# A Nanobody on the Strand Face of a DUF4926 Domain

The target is a DUF4926 domain-containing protein from *Pseudidiomarina*; the binder is a nanobody of 122 residues. Residues are numbered sequentially along each chain, not by an antibody scheme.

Target sequence: MQTAIFSHDEAVSLIHCAVYPNTSADPSIAEIGVVVGLLDMNDEVELIVKFQSSVSQYTKSELISQFVIES

Starting nanobody: QVQLVESGGGLVQAGGSLRLSCAASGSISNIILMGWYRQAPGKQRELVAVITPGGFTPYADSVEGRSTISSDNAKNTVYLQLSSLKPEDTAVYYCNAEKVSYGGGLTFDEYWGQGTQVTVSS

All structures and outcomes here were computed, not measured: the binding effects are plausible, but remain predictions.

In the starting model, the nanobody lay across target strands, with its edge over a nearby loop and helix. From CDR3, Phe108 packed on the target's Val36, Lys50 and Val55, Leu106 on Ile48, and Tyr102 on Val36, whose backbone it also hydrogen-bonded. Glu98 formed a salt bridge with the target's Lys50. CDR1 supplied Ile32, against Val36 and Lys50. In CDR2, Phe56 packed on the target's Ala18, Tyr20, Ile32 and Glu70, with Val50, Thr52, Pro53 and Pro58 around it. Framework Leu47 packed on the target's Ile29, while framework Asp61 lay near Asp26, a like charge. This design was the first reference.

## p.Thr52Gly

Thr52, in CDR2, packed on the target's Ala18. The substitution removed its side chain altogether. The variant far underperformed the reference in silico, and the reference was kept. The model gave no reliable placement of the complex, so Gly52's contacts cannot be read. Loss of the side chain, perhaps with added loop flexibility, may have contributed.

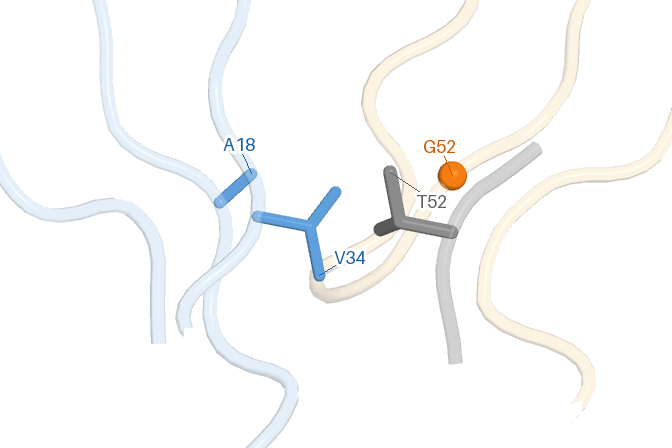
p.Thr52Gly beside the target's Ala18 and Val34, with the old side chain gray, the new residue orange and target residues blue. Only one of the repeated predictions is pictured each time, with dashes for its possible hydrogen bonds; the discussion ignores those that don't recur across predictions.

## p.Phe108Leu

Phe108, in CDR3, packed on the target's Val36, Lys50 and Val55. Leucine kept the position apolar but removed the aromatic ring. Predicted affinity fell sharply, leaving the reference unchanged. The binding pose was too uncertain to assign new contacts; the smaller, non-aromatic side chain probably filled this site less well.

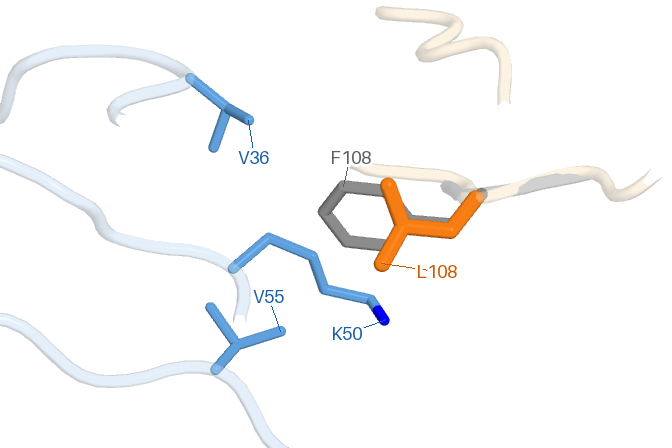
p.Phe108Leu laid onto the earlier design's pose, near the target's Val36, Lys50 and Val55.

## p.Ile32Asn + p.Val50Tyr

Ile32, in CDR1, packed on the target's Val36 and Lys50; Val50, in CDR2, packed on Ile29. One substitution introduced a polar amide, the other a bulky aromatic. Predicted binding was far weaker, and neither was carried forward. No dependable pose emerged. Asparagine's polarity may have suited the apolar Val36 poorly, but the pair does not separate the two effects.

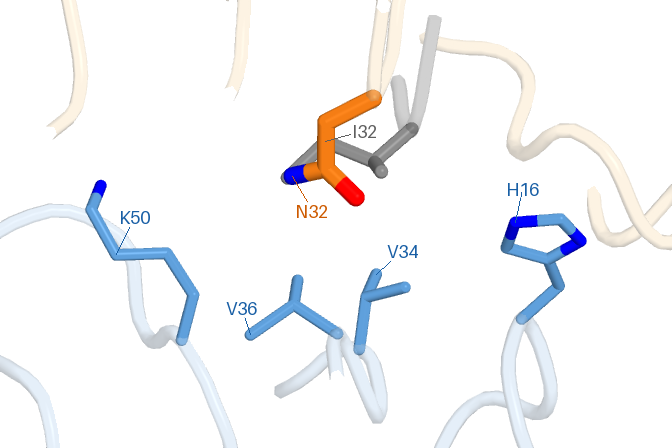
p.Ile32Asn near the target's His16, Val34, Val36 and Lys50.

## p.Pro58Lys

Pro58, in CDR2, packed on the target's Ile29 and Ile32. Lysine brought a long, positively charged side chain to this edge. The variant outperformed the reference in silico and became the new reference. Lys58 formed a salt bridge with the target's Asp26, hydrogen-bonded to the backbone of Pro27, and packed on Ser28 and Ile32. Thr52's packing on Ala18 loosened. The new pairing of opposite charges probably accounts for much of the predicted gain.

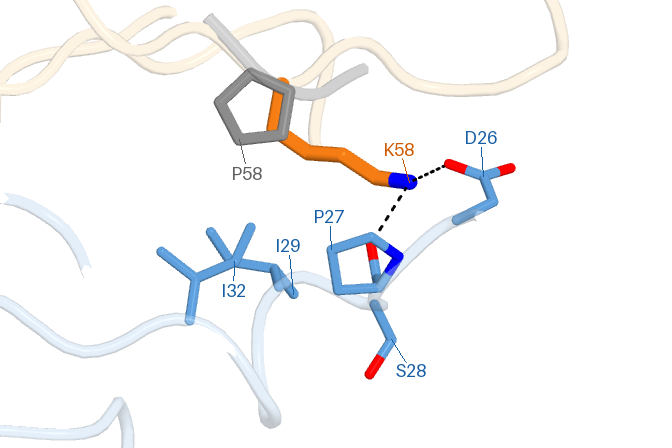
p.Pro58Lys near the target's Asp26, Pro27, Ser28, Ile29 and Ile32.

## p.Pro53Glu + p.Tyr102His

Pro53, in CDR2, packed on the target's His16. Tyr102, in CDR3, packed on Val36 and hydrogen-bonded to its backbone. Predicted affinity dropped far below that of the reference, which stayed in place. Glu53 still packed on His16, but His102 made only marginal contact with Val36. Binder Ile32 shifted from Lys50 towards Val34. Losing tyrosine's larger aromatic surface and hydrogen bond may have mattered, though the pair leaves each share unresolved.

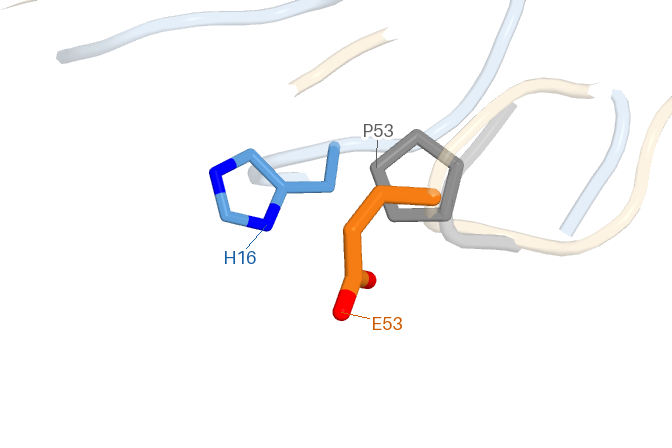
p.Pro53Glu beside the target's His16.

## p.Ile32Val + p.Phe56Ile

Ile32 packed on the target's Val36 and Lys50, while Phe56 covered Ala18, Tyr20, Ile32 and Glu70. Both substitutions kept apolar character but reduced size. In silico, the variant fell far short of the reference, and both changes were dropped. The model did not settle on a trustworthy pose. Reduced apolar coverage is a possible cause, but the two positions cannot be judged separately here.

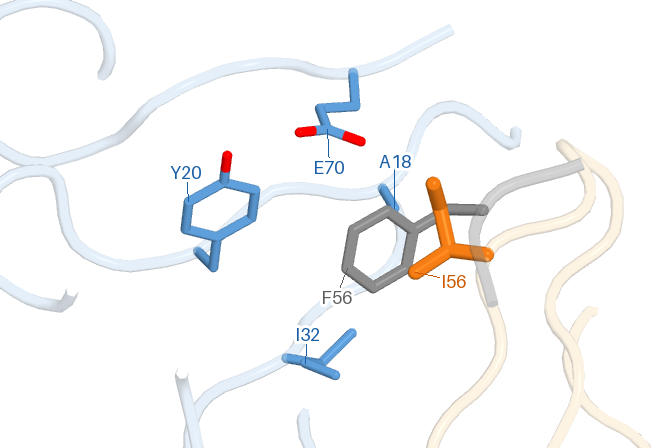
p.Phe56Ile near the target's Ala18, Tyr20, Ile32 and Glu70.

## p.Pro53Ala

Pro53 packed on the target's His16. Alanine offered a smaller apolar side chain and removed proline's ring. Predicted affinity was essentially unchanged, so the reference was retained. Ala53 still packed on His16, which suggests that a small apolar group could serve at this contact.

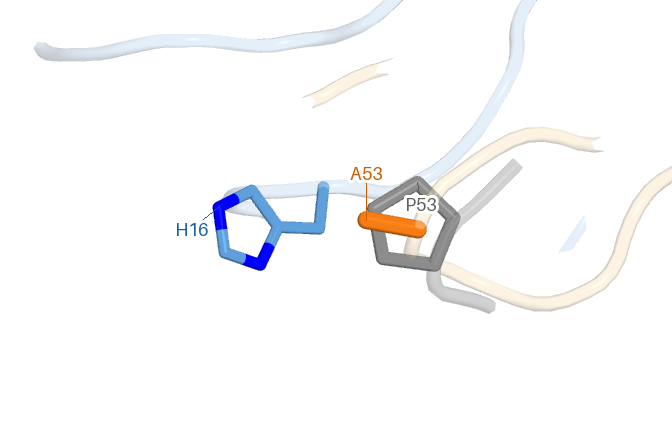
p.Pro53Ala beside the target's His16.

## p.Thr52Val + p.Gly54Asn

In the reference, Thr52 lay lightly against the target's Ala18 and Val34, and Gly54 just reached His16. The substitutions made residue 52 fully apolar and gave residue 54 a polar side chain. Predicted binding was weaker, and the reference stood. Yet Val52 packed on both Ala18 and Val34, while Asn54 packed on Cys17 and hydrogen-bonded to the backbone of Glu70. These added contacts do not explain the decline.

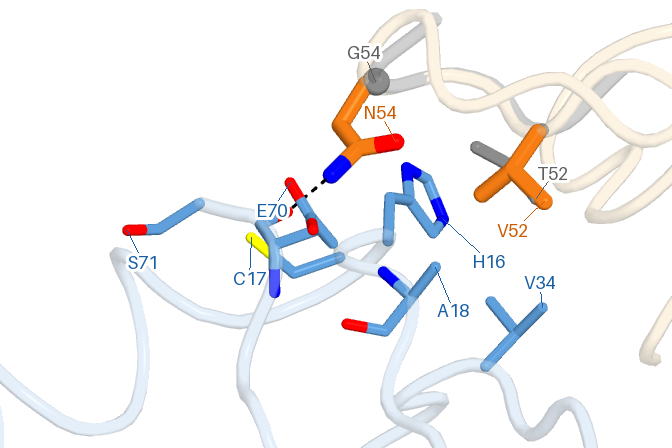
p.Thr52Val and p.Gly54Asn near the target's His16, Cys17, Ala18, Val34, Glu70 and Ser71.

## p.Phe108Tyr

Phe108 packed on the target's Val36, Lys50 and Val55. Tyrosine retained the aromatic ring and added a hydroxyl. The variant underperformed the reference in silico and was not adopted. Tyr108 kept its packing on Lys50 and Val55 but lost Val36. The added polar group may have been poorly accommodated in this largely apolar setting.

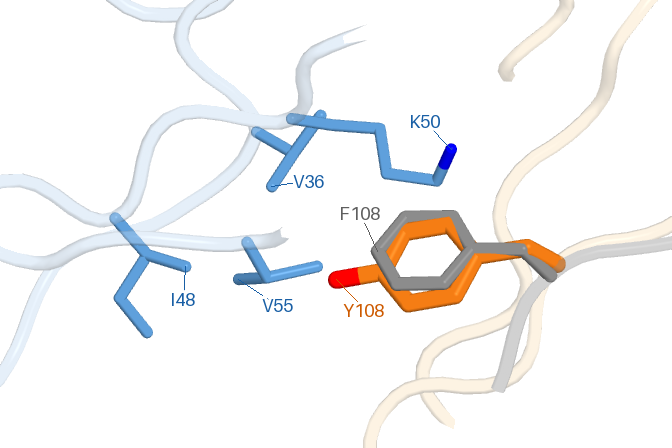
p.Phe108Tyr near the target's Val36, Ile48, Lys50 and Val55.

## p.Ile32Leu + p.Pro53Ser

Ile32 packed on the target's Val36 and Lys50, and Pro53 on His16. Leucine preserved apolar bulk at 32; serine placed a small polar side chain at 53. Predicted affinity stayed about level, and the reference was left as it was. Leu32 kept both contacts, while Ser53 exchanged packing for a hydrogen bond to His16. The similar interactions fit the small net change.

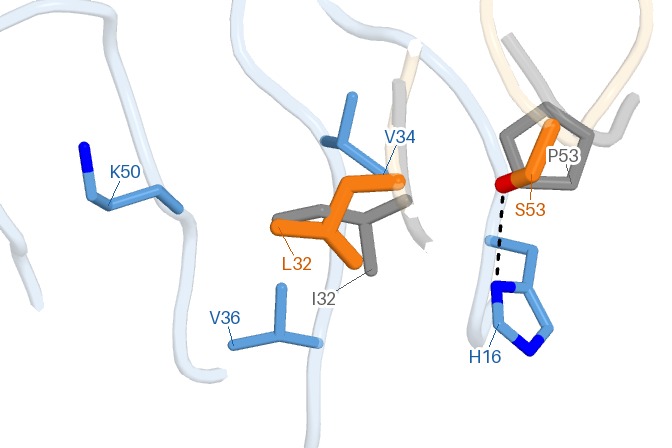
p.Ile32Leu and p.Pro53Ser near the target's His16, Val34, Val36 and Lys50.

## p.Tyr102Lys

Tyr102 packed on the target's Val36 and hydrogen-bonded to its backbone. Lysine replaced the aromatic ring with a flexible, charged chain. Predicted affinity was lower, so Tyr102 remained in the reference. Lys102 held no stable contact with the target, although binder Lys58 gained packing on Ile29. Loss of both tyrosine interactions is the likeliest reason.

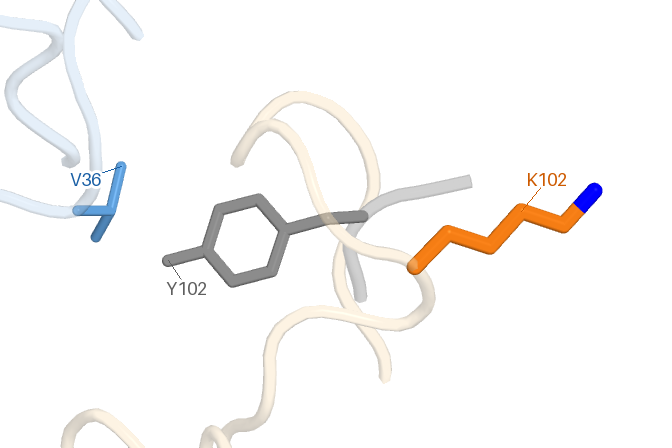
p.Tyr102Lys beside the target's Val36.

## p.Thr52Val + p.Phe56Trp

Thr52 lay lightly against the target's Ala18 and Val34; Phe56 packed on Ala18, Tyr20, Ile32 and Glu70. The substitutions introduced an apolar valine and a larger aromatic. In silico, this variant trailed the reference, which was kept. Val52 packed on Ala18 and Val34, but Trp56 lost Tyr20 and Lys58 lost its packing on Ile32. The backbone of Gly54 gained a hydrogen bond with the backbone of His16. Tryptophan's size may have disturbed the fit, though its effect was not isolated.

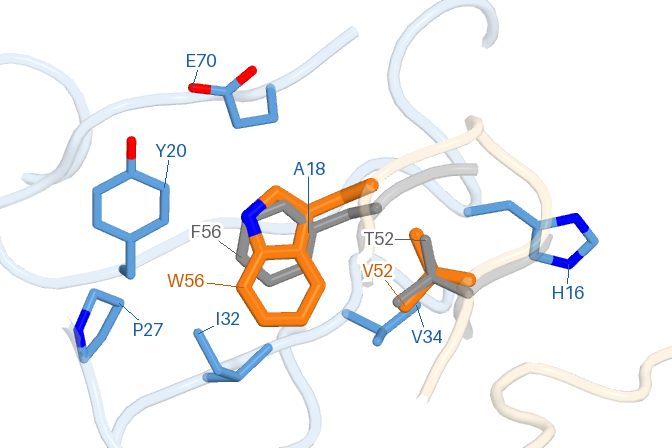
p.Thr52Val and p.Phe56Trp near the target's His16, Ala18, Tyr20, Pro27, Ile32, Val34 and Glu70.

## p.Gly54Asn + p.Phe108Pro

Gly54 just reached the target's His16, while Phe108 packed on Val36, Lys50 and Val55. Asparagine added a polar side chain; proline removed the aromatic one. Predicted binding became far weaker, and the reference was unchanged. Asn54 packed on His16 and Cys17 and hydrogen-bonded to the backbone of Glu70, but Pro108 had no lasting target contact. Binder Ile32 gained Val34. Loss of the Phe108 contacts plausibly contributed, without excluding a cost from Asn54.

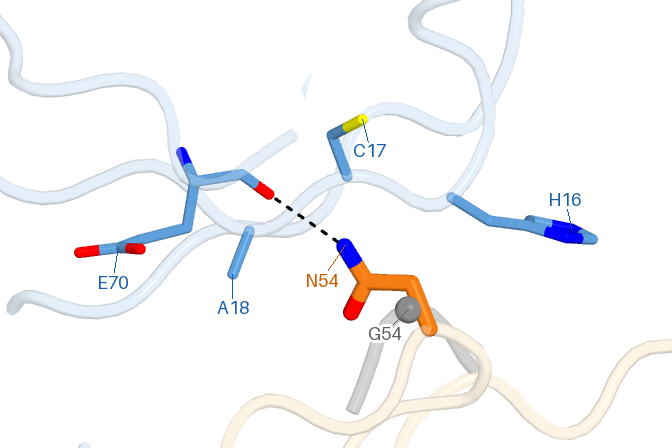
p.Gly54Asn near the target's His16, Cys17, Ala18 and Glu70.

## p.Pro53Val + p.Gly104Arg

Pro53 packed on the target's His16, whereas Gly104, in CDR3, had no steady contact. Valine kept residue 53 apolar; arginine added a long positive side chain at 104. Predicted affinity rose, and both substitutions entered the new reference. Val53 still packed on His16, and Arg104 settled on no target residue. The listed contacts therefore do not explain the gain or show which substitution produced it.

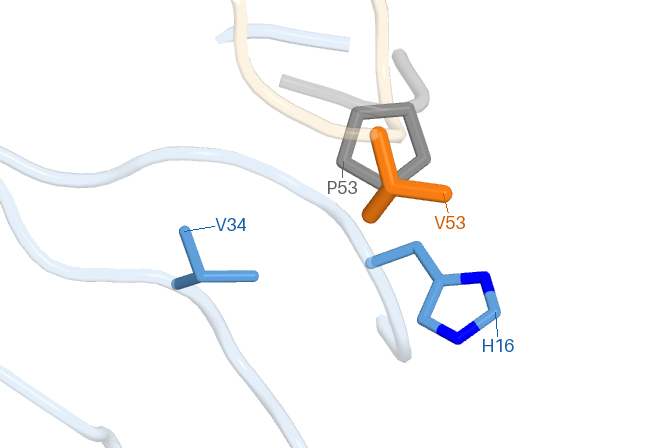
p.Pro53Val near the target's His16 and Val34.

## p.Phe108Leu in the Val53/Arg104 background

Phe108 still packed on the target's Val36, Lys50 and Val55. Leucine was introduced again, now alongside Lys58, Val53 and Arg104. Predicted affinity again fell far below the reference, which kept its phenylalanine. This time the pose could be read: Leu108 retained Lys50 and Val55 but lost Val36. Binder Ile32 gained Val34, and Val100 gained Val36. The loss of aromatic surface probably outweighed these new contacts.

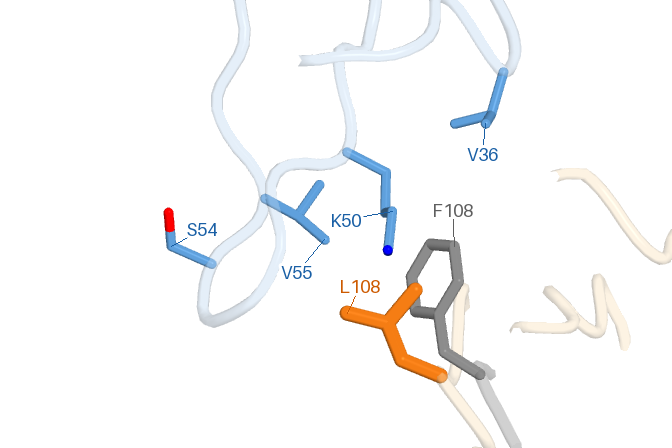
p.Phe108Leu near the target's Val36, Lys50, Ser54 and Val55.

## p.Phe56Ile

Phe56 packed on the target's Ala18, Tyr20, Ile32 and Glu70. Isoleucine was smaller, branched and non-aromatic. The variant performed far worse than the reference in silico and was set aside. Ile56 held Ala18 and Glu70 and gained Ser71, but lost Tyr20 and Ile32. Nearby, Lys58 gave up its salt bridge with Asp26 and hydrogen bond to Pro27, packing on Ile29 instead. Loss of that charge pairing may have added to the reduced apolar coverage.

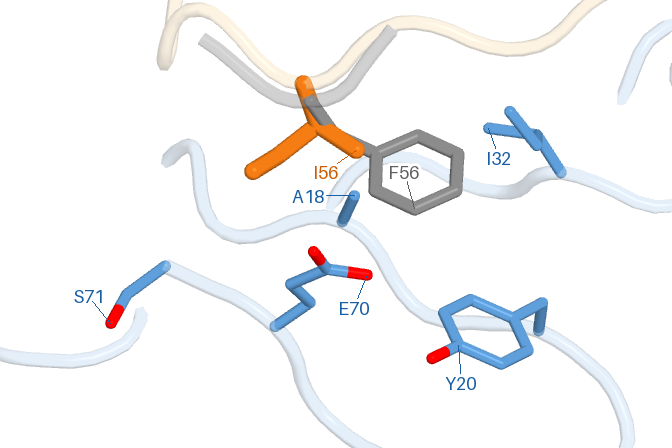
p.Phe56Ile near the target's Ala18, Tyr20, Ile32, Glu70 and Ser71.

## p.Phe108Gln

Phe108 packed on the target's Val36, Lys50 and Val55. Glutamine substituted a polar amide for the ring. Predicted binding was weaker, and the reference was maintained. Gln108 packed on and hydrogen-bonded to Lys50, but lost both valines. Binder Ile32 gained Val34, while Leu106 exchanged Ile48 for Val55. One polar interaction probably did not compensate for the lost apolar packing.

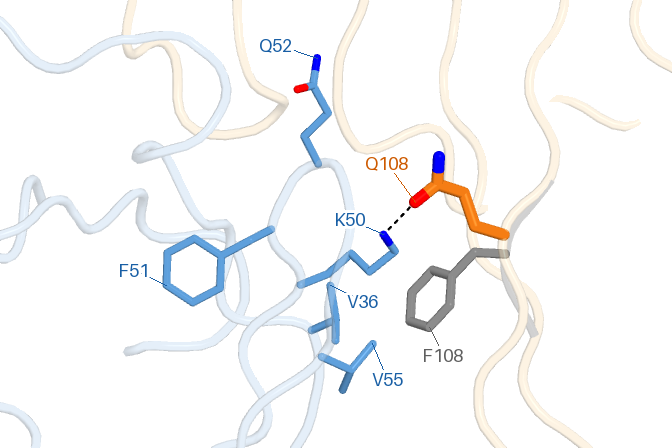
p.Phe108Gln near the target's Val36, Lys50, Phe51, Gln52 and Val55.

## p.Phe56Leu

Phe56 packed on the target's Ala18, Tyr20, Ile32 and Glu70. Leucine removed the ring but kept a flexible apolar side chain. Predicted affinity was practically the same, and the reference kept Phe56. Leu56 packed on all four target residues, suggesting that apolar coverage mattered more here than aromaticity itself.

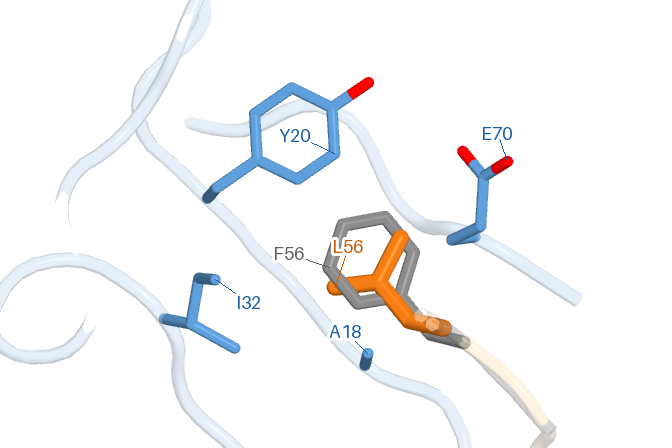
p.Phe56Leu near the target's Ala18, Tyr20, Ile32 and Glu70.

## The Final Design

The overall best design carried p.Pro58Lys, p.Pro53Val and p.Gly104Arg. Its predicted affinity was far higher than that of the starting nanobody, and its modelled interface was confident.

Final nanobody: QVQLVESGGGLVQAGGSLRLSCAASGSISNIILMGWYRQAPGKQRELVAVITVGGFTKYADSVEGRSTISSDNAKNTVYLQLSSLKPEDTAVYYCNAEKVSYGRGLTFDEYWGQGTQVTVSS

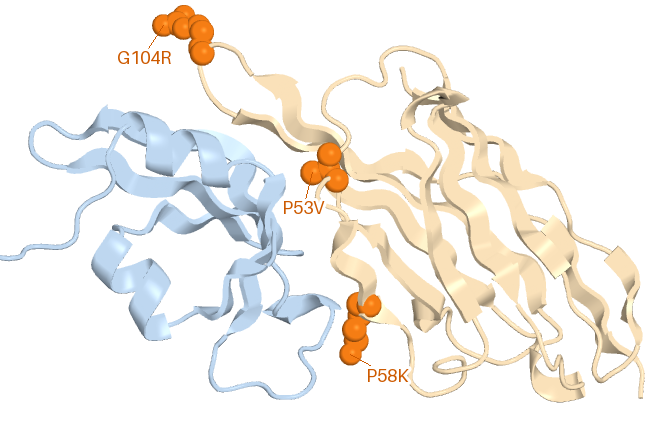
The whole final complex, with the target pale blue, the nanobody pale orange and the side chains that differ from the start shown as orange spheres.

## What This Target Wants from a Binder

The predictions favor an apolar centre with a matched charge at its edge. Position 108 carries much of that centre and favors phenylalanine: leucine, tyrosine and glutamine each lost the target's Val36 and scored lower in prediction. Position 102 favors tyrosine, which combines packing on Val36 with a hydrogen bond to its backbone; lysine lost both.

At position 56, phenylalanine and leucine both cover Ala18, Tyr20, Ile32 and Glu70 of the target. Isoleucine is best avoided, while doubts about tryptophan come only from a paired variant. Position 32 appears to accept leucine in place of isoleucine, but the cost of asparagine or valine there remains unisolated.

Position 58 favors lysine, placed to meet the target's Asp26. Position 53 tolerates alanine, and valine was part of a successful pair; contact with His16 alone does not predict success. Position 52 should not be reduced to glycine, and its valine variants remain ambiguous because each had a partner. Asn54 likewise showed that extra contacts need not bring a predicted gain. Arg104 is worth keeping with Val53, although their separate contributions are unknown.